# Editing a nanobody against bacteriohemerythrin

The starting design is a 115-residue nanobody that sets all three of its binding loops, CDR1, CDR2 and CDR3, against the helices of bacteriohemerythrin from Thermosynechococcus. Every structure and every change in binding described here is a computed prediction, not a measurement.

Target sequence: MALTYFEWTDELKTGVAMIDAHHRELVEAVNDLAGAINRGEGRGAIQRLLAFLRYYAEWHFEKEESCAHQAQCPLAETNCQAHRQFLTLLQDFQSAYRQSPEDESLPTRLHESLANWLVSHIMKIDKKIGEYLNAQSPASS

Starting design: QLQLVESGGGLVQAGGSMRLSCAASRNIKYDALGWHRQAPGKQRELVAKILGSRTKYADSVKGRFTISRDNTKNTVYLQMNSLKVEDTAVYYCAAEDPATDAEYWGQGTQVTVSS

Co-folded model of the target and the binder:
Amino acid sequence: MALTYFEWTDELKTGVAMIDAHHRELVEAVNDLAGAINRGEGRGAIQRLLAFLRYYAEWHFEKEESCAHQAQCPLAETNCQAHRQFLTLLQDFQSAYRQSPEDESLPTRLHESLANWLVSHIMKIDKKIGEYLNAQSPASS
Amino acid sequence: QLQLVESGGGLVQAGGSMRLSCAASRNIKYDALGWHRQAPGKQRELVAKILGSRTKYADSVKGRFTISRDNTKNTVYLQMNSLKVEDTAVYYCAAEDPATDAEYWGQGTQVTVSS
């Protein structure tokens, strides 16, 4: 089962250096998940990646939400709602993976969900938040 | 199963620098990693931890100590600068499996800071 990696490109940049650094690390982790699945790495490696993704995404979302809230960004609530739904879904996948060791399709389905969600969320919401934040910054003028 | 082996400890004069290393028996890129220390007669205390790019330090070492890692060598480091006598302790490398909260500890390495 060969999963494809997705490439970090300038089109994913929000223009906020801290957020972009976090997004690059999340992309790297999602690609590492694909690599681990493609190489047939053990369940422990996959479980550690899932737990890291949950903890790191939760922390990243908190930082992003704080920035959007402090700036009174119009997308702040929409962003929070999307983040909550994603963290719930990720926790559900993590639990299912722990409870169903015989279901070899779960890591692949999770990777597809993470990759699709991350790119769509960055393109539809995070970039707009970045544009809003930069319009209020002295560096953007 | 994860095994951790510390090295790099020893005697150093106050104001000096020392780097501790901790070799892991497997890839630790996504593990929660840390350094703890235990001075004679004291409880073991957290010194620094790292998860991904996120780091945290004890207040007593902020600005003087830096945790880092080299994932190609499965090694985590503690760079200790501006050492003080009160930094004297046995330093332990630790990892926590984020999926299970299982903890793994090295054997410890002695750091002694002389005045």

Residues are numbered sequentially along each chain, not by an antibody scheme.

In CDR1, K29 forms salt bridges with target E28 and D32. Binder Y30 lies against target A29, D32, L49 and F52 and hydrogen-bonds to D32, while binder R26 rests on the similarly charged target R48.

In CDR2, L51 touches target F52, S53 hydrogen-bonds to target E25 and Y56, and R54 leans on target W59. In CDR3, D97 forms a salt bridge with target R48, P98 sits against target R48, A51 and Y55, and A99 meets target Q47.

Each trial edits the baseline, the best binder so far, and is compared with it.

## Trial 1: S53N and D101E

Do S53N and D101E together compromise binding?

Result: No, predicted binding is about the same. Binder S53 hydrogen-bonds to target E25 and Y56. The longer asparagine keeps the bond to Y56, rests against E25 and reaches the backbone of target A21. Binder residue 101 only grazes target Y55 with either acid, and binder A99 gains contact with target R48. The separate effects of the edits cannot be told apart here, and neither is kept.

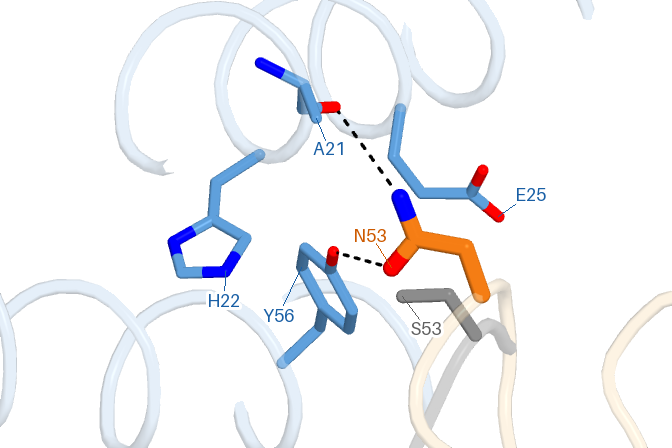
S53N is shown near target A21, H22, E25 and Y56, with the old side chain gray, the new one orange and target residues blue. Here and below, any dashes link polar atoms that lie close in one sampled model; the description keeps to bonds found in a majority of the models.

## Trial 2: A99L

What is A99L likely to do to binding?

Result: It is predicted to diminish it. The small CDR3 alanine fits against target Q47, but with leucine the model cannot place the binder reliably. A bulky, nonpolar side chain may suit this polar spot poorly. The baseline stands.

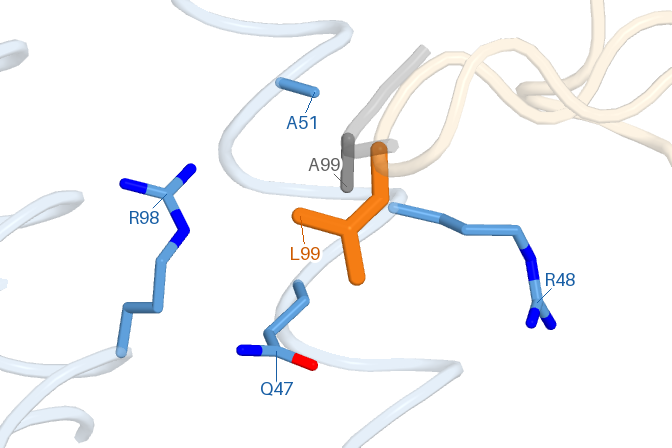
A99L is shown with target Q47, R48, A51 and R98.

## Trial 3: R26E and Y30F

Do R26E and Y30F reduce the binder's affinity for the target?

Result: Yes, predicted affinity falls sharply. R26E reverses the charge beside target R48, and Y30F removes the hydroxyl that can hydrogen-bond to target D32. No dependable arrangement of the complex emerges, and the loss cannot be assigned to either edit alone. Both are dropped.

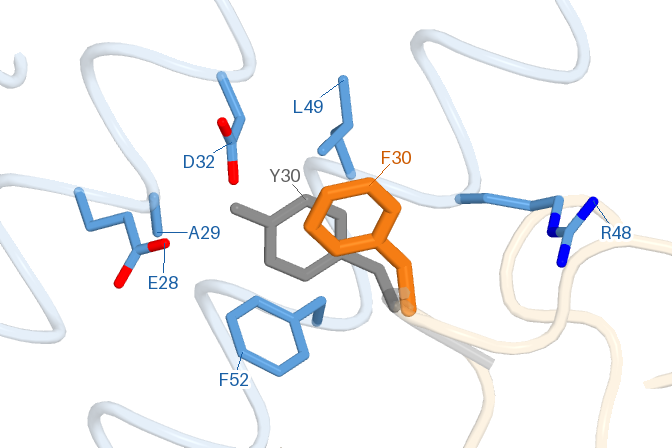
Y30F is shown with target E28, A29, D32, R48, L49 and F52.

## Trial 4: R26D and R54W

Is binding compromised by R26D and R54W?

Result: Yes, predicted binding is severely compromised. In the baseline, binder R26 touches target R48 and binder R54 touches target W59. An acid near an arginine and one aromatic ring near another look plausible on paper, but the modelled complex is too uncertain to support either pairing. This trial alone cannot divide the blame, and neither edit is kept.

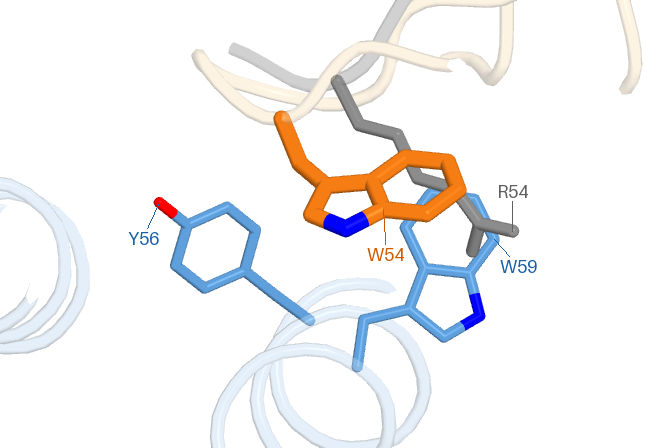
R54W is shown with target Y56 and W59.

## Trial 5: D97W and P98Y

What are D97W and P98Y likely to do to binding?

Result: Very little, according to the prediction. Binder W97 still lies against target R48 but cannot make the aspartate's salt bridge. Binder Y98 keeps the proline's contact with target Y55 and gives up R48 and A51, while binder A99 leaves target Q47. The large rings may make up for what is lost, but they bring no net gain and the baseline stays.

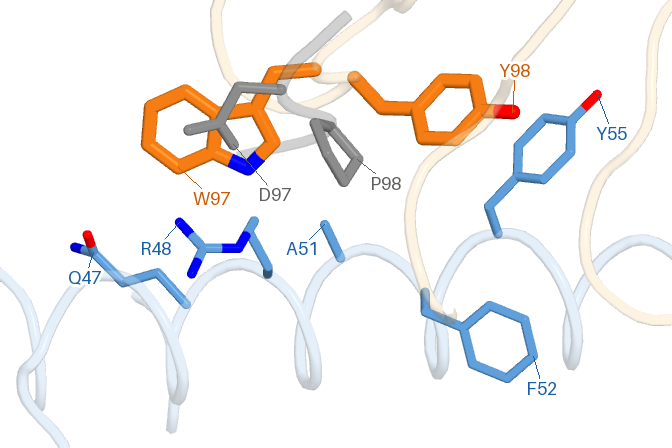
P98Y and D97W are shown with target Q47, R48, A51, F52 and Y55.

## Trial 6: Y30N

Does Y30N reduce the binder's affinity?

Result: Yes, it greatly reduces the computed affinity. The tyrosine covers a patch that includes the hydrophobic target residues L49 and F52, and with asparagine the binder has no convincing placement. One reading is that a short polar amide is costly to bury against that patch. The baseline keeps Y30.

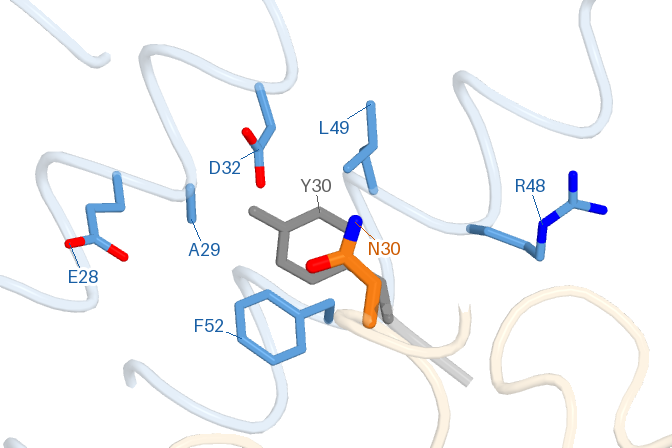
Y30N is shown with target E28, A29, D32, R48, L49 and F52.

## Trial 7: K29R

Does K29R compromise binding?

Result: Yes, binding is predicted to weaken. The CDR1 lysine pairs with target E28 and D32, whereas the arginine variant cannot be positioned with confidence. Both residues are positive, so the shape or reach of the charged group probably matters as well. The edit is dropped.

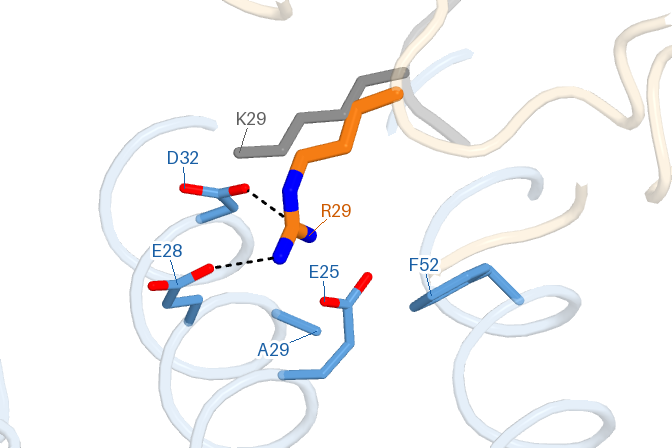
K29R is shown with target E25, E28, A29, D32 and F52.

## Trial 8: Y30A

What is Y30A likely to do to binding?

Result: It is expected to leave it about the same. Alanine loses the tyrosine's hydrogen bond to target D32 but still touches target L49 and F52, and now R48. Binder K29 also settles against target D32, and binder A99 against target R48.

The ring and its hydroxyl therefore appear dispensable. Set beside Y30N, this suggests that a nonpolar surface facing the patch matters more than size. With no gain, the baseline keeps Y30.

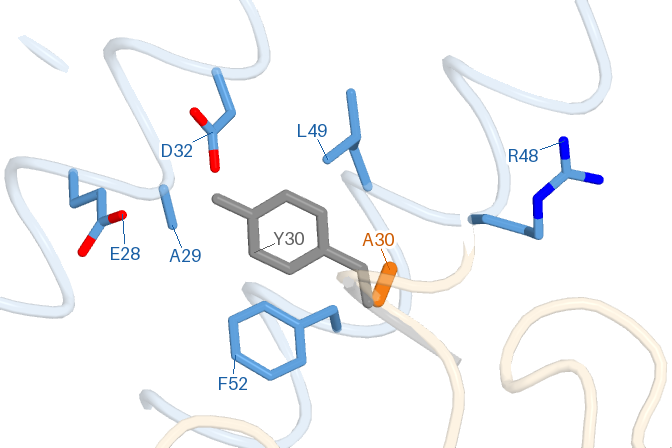
Y30A is shown with target E28, A29, D32, R48, L49 and F52.

## Trial 9: R26S

Does R26S lower affinity for the target?

Result: No, it leaves predicted affinity about as it is. Serine removes the positive charge next to target R48, but it also loses the arginine's packing there and makes no lasting contact of its own. These effects may cancel, or the position may contribute little. The baseline is unchanged.

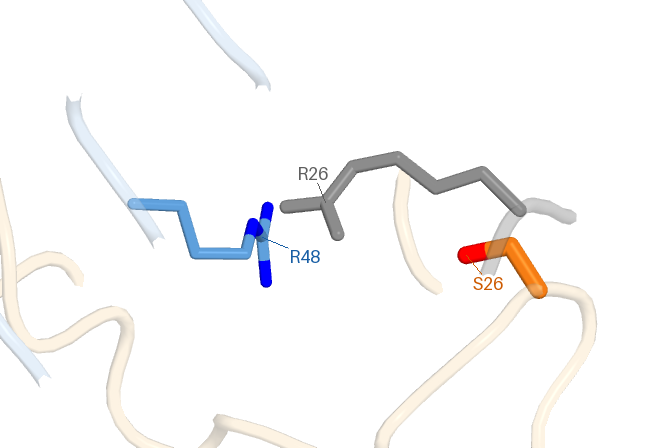
R26S is shown with target R48.

## Trial 10: D31K

Is binding compromised by D31K?

Result: Yes, predicted binding is much weaker. The CDR1 aspartate only brushes target R48, yet with lysine the model finds no trustworthy fit. A likely cause is repulsion from that arginine, since charges act on each other without close packing. The baseline keeps D31.

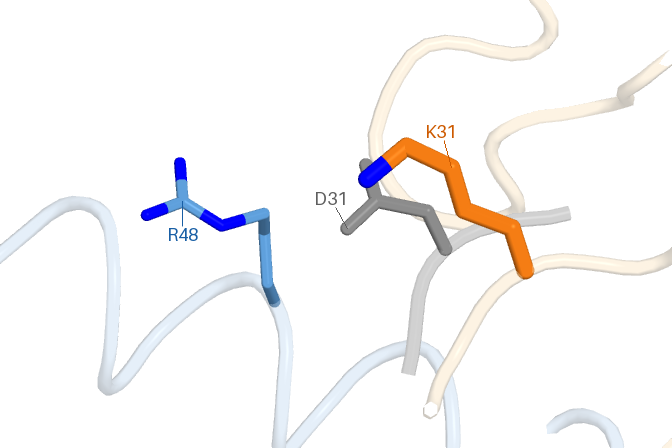
D31K is shown with target R48.

## Trial 11: R26D

What is R26D alone likely to do to binding?

Result: It is predicted to diminish it. Replacing the arginine beside target R48 with an acid might seem to turn repulsion into attraction, but the binder's placement becomes uncertain, and the contacts do not explain why. The loss is smaller than in trial 4, which suggests that R54W adds a cost of its own there. The edit is not kept.

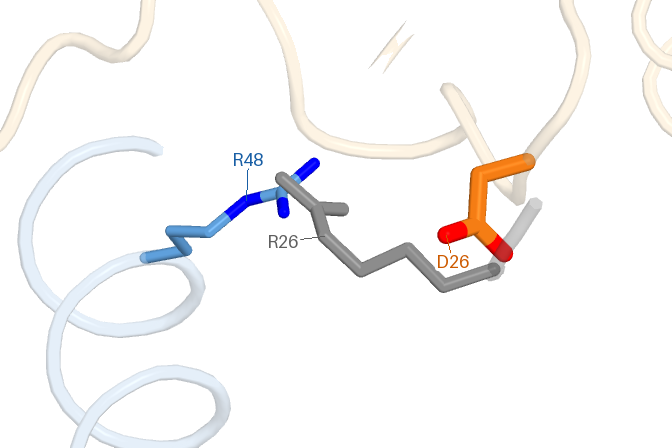
R26D is shown with target R48.

## Trial 12: P98L and A99D

Do P98L and A99D reduce the binder's affinity?

Result: No, they raise the predicted affinity. Binder L98 keeps the proline's contacts with target A51 and Y55, though not R48, and binder D97 also stops packing against that arginine. Where binder A99 touches target Q47, the new aspartate forms a salt bridge with the target's R98.

Leucine plausibly suits the nonpolar surfaces of alanine and tyrosine, and an acid at binder position 99 can use a charge that A99L cannot. Neither edit is tested alone, so the credit belongs to the pair. Both enter the baseline.

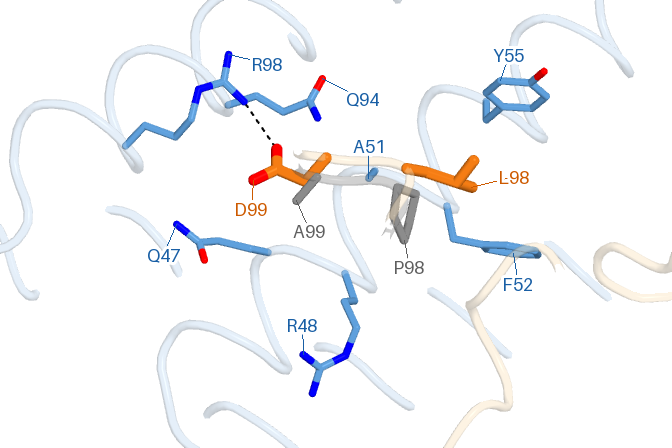
P98L and A99D are shown with target Q47, R48, A51, F52, Y55, Q94 and R98.

## Trial 13: R54L

Does R54L compromise binding?

Result: It does not; it strengthens predicted binding. The CDR2 arginine touches only target W59, while leucine nestles among target H22, Y56, W59, H60 and K63. Binder L51 now also reaches target Y56 and W59. In CDR1, D31 gains a salt bridge with target R48 as binder R26 stops resting on it.

A compact hydrophobic side chain seems to fit this largely aromatic pocket better than a long charged one, and the tryptophan of trial 4 may be too large for it. R54L joins the baseline.

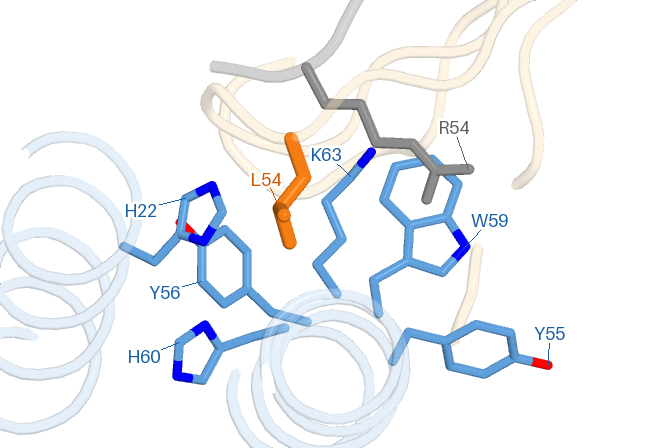
R54L is shown with target H22, Y55, Y56, W59, H60 and K63.

## Trial 14: D101M

What is D101M likely to do to binding?

Result: It is predicted to diminish it greatly. Aspartate and methionine alike only skim target Y55. Elsewhere, binder D99 gains a backbone hydrogen bond to target R98, and binder T55 loses one to target K63. These shifts do not account for so large a drop. The acid may support the shape of CDR3 or its charge balance, and the baseline keeps it.

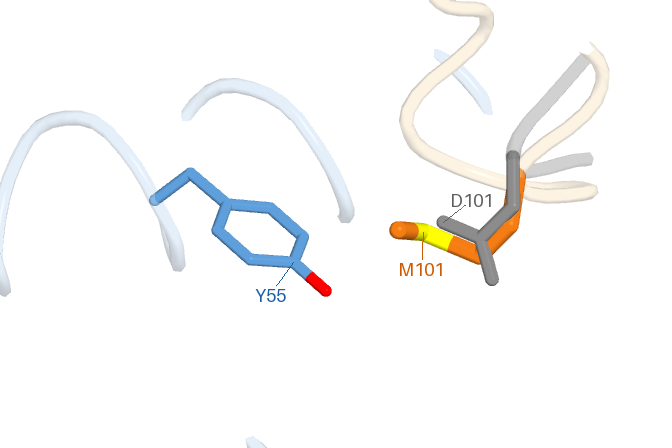
D101M is shown with target Y55.

## Trial 15: S53N

Does S53N alone reduce affinity for the target?

Result: No, it raises the computed affinity. In this baseline, binder S53 hydrogen-bonds to target E25 but no longer to Y56. Asparagine lies against E25, restores the bond to Y56 and adds one to the backbone of target A21.

The same edit makes these contacts in trial 1 without a gain. It may help more now because the bond to target Y56 is missing, or D101E may mask a benefit in that trial. S53N is carried forward.

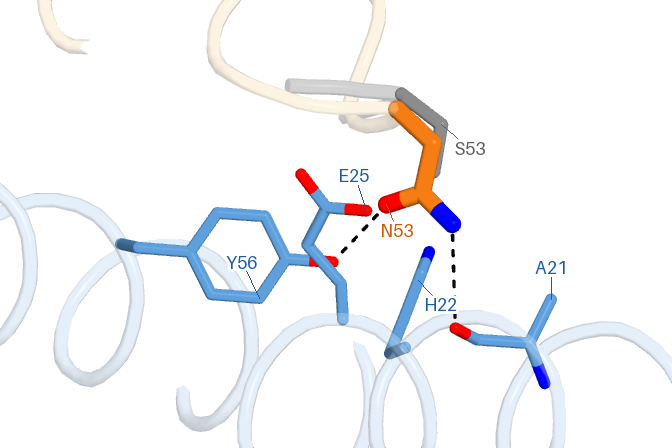
S53N is shown with target A21, H22, E25 and Y56.

## The final design: S53N, R54L, P98L and A99D

The best design overall carries these four edits. It is predicted to bind far better than the starting design, and its interface is modelled with confidence.

Final sequence: QLQLVESGGGLVQAGGSMRLSCAASRNIKYDALGWHRQAPGKQRELVAKILGNLTKYADSVKGRFTISRDNTKNTVYLQMNSLKVEDTAVYYCAAEDLDTDAEYWGQGTQVTVSS

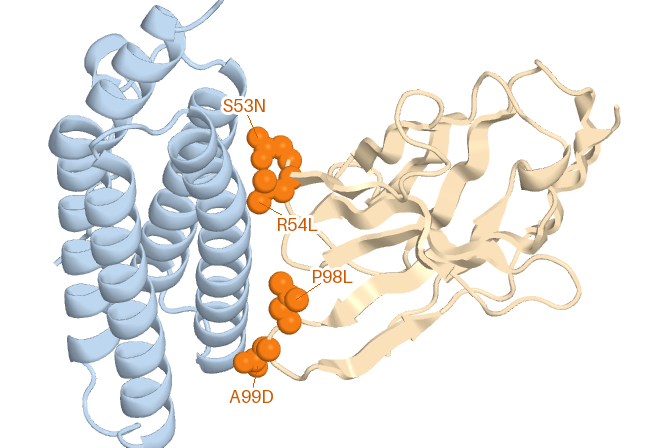
The whole final complex is shown with the target pale blue, the binder pale orange and the side chains that differ from the start as orange spheres.

## What this target wants from a binder

In CDR2, the predictions favor compact hydrophobic side chains against the target's aromatic surface. Binder L54 fills the pocket around target Y56, W59 and H60, and binder L51 spans target F52, Y55, Y56 and W59. Binder K49 and K56 also lean on target W59. At the edge, an asparagine at binder position 53 supplies hydrogen bonds to target Y56 and the A21 backbone.

In CDR3, they favor leucine at 98 against target A51 and Y55, together with an acid at 99 facing target R98. Binder D97 pairs with target R48, although that salt bridge can be traded away when 97 and 98 both become aromatic.

In CDR1, they favor lysine at 29 for target E28 and D32, and aspartate at 31 for target R48. Position 30 seems to need a nonpolar surface toward target L49 and F52, which either tyrosine or alanine provides. Position 26 accepts arginine or serine.

The predictions argue most strongly against asparagine at binder position 30, lysine at 31 and methionine at 101. They also disfavor aspartate at 26, arginine at 29, leucine at 99 and probably tryptophan at 54. Light contact does not make a position safe to edit: binder D31 and D101 hardly meet the target at the start, yet the edits that remove their negative charge cause large predicted losses.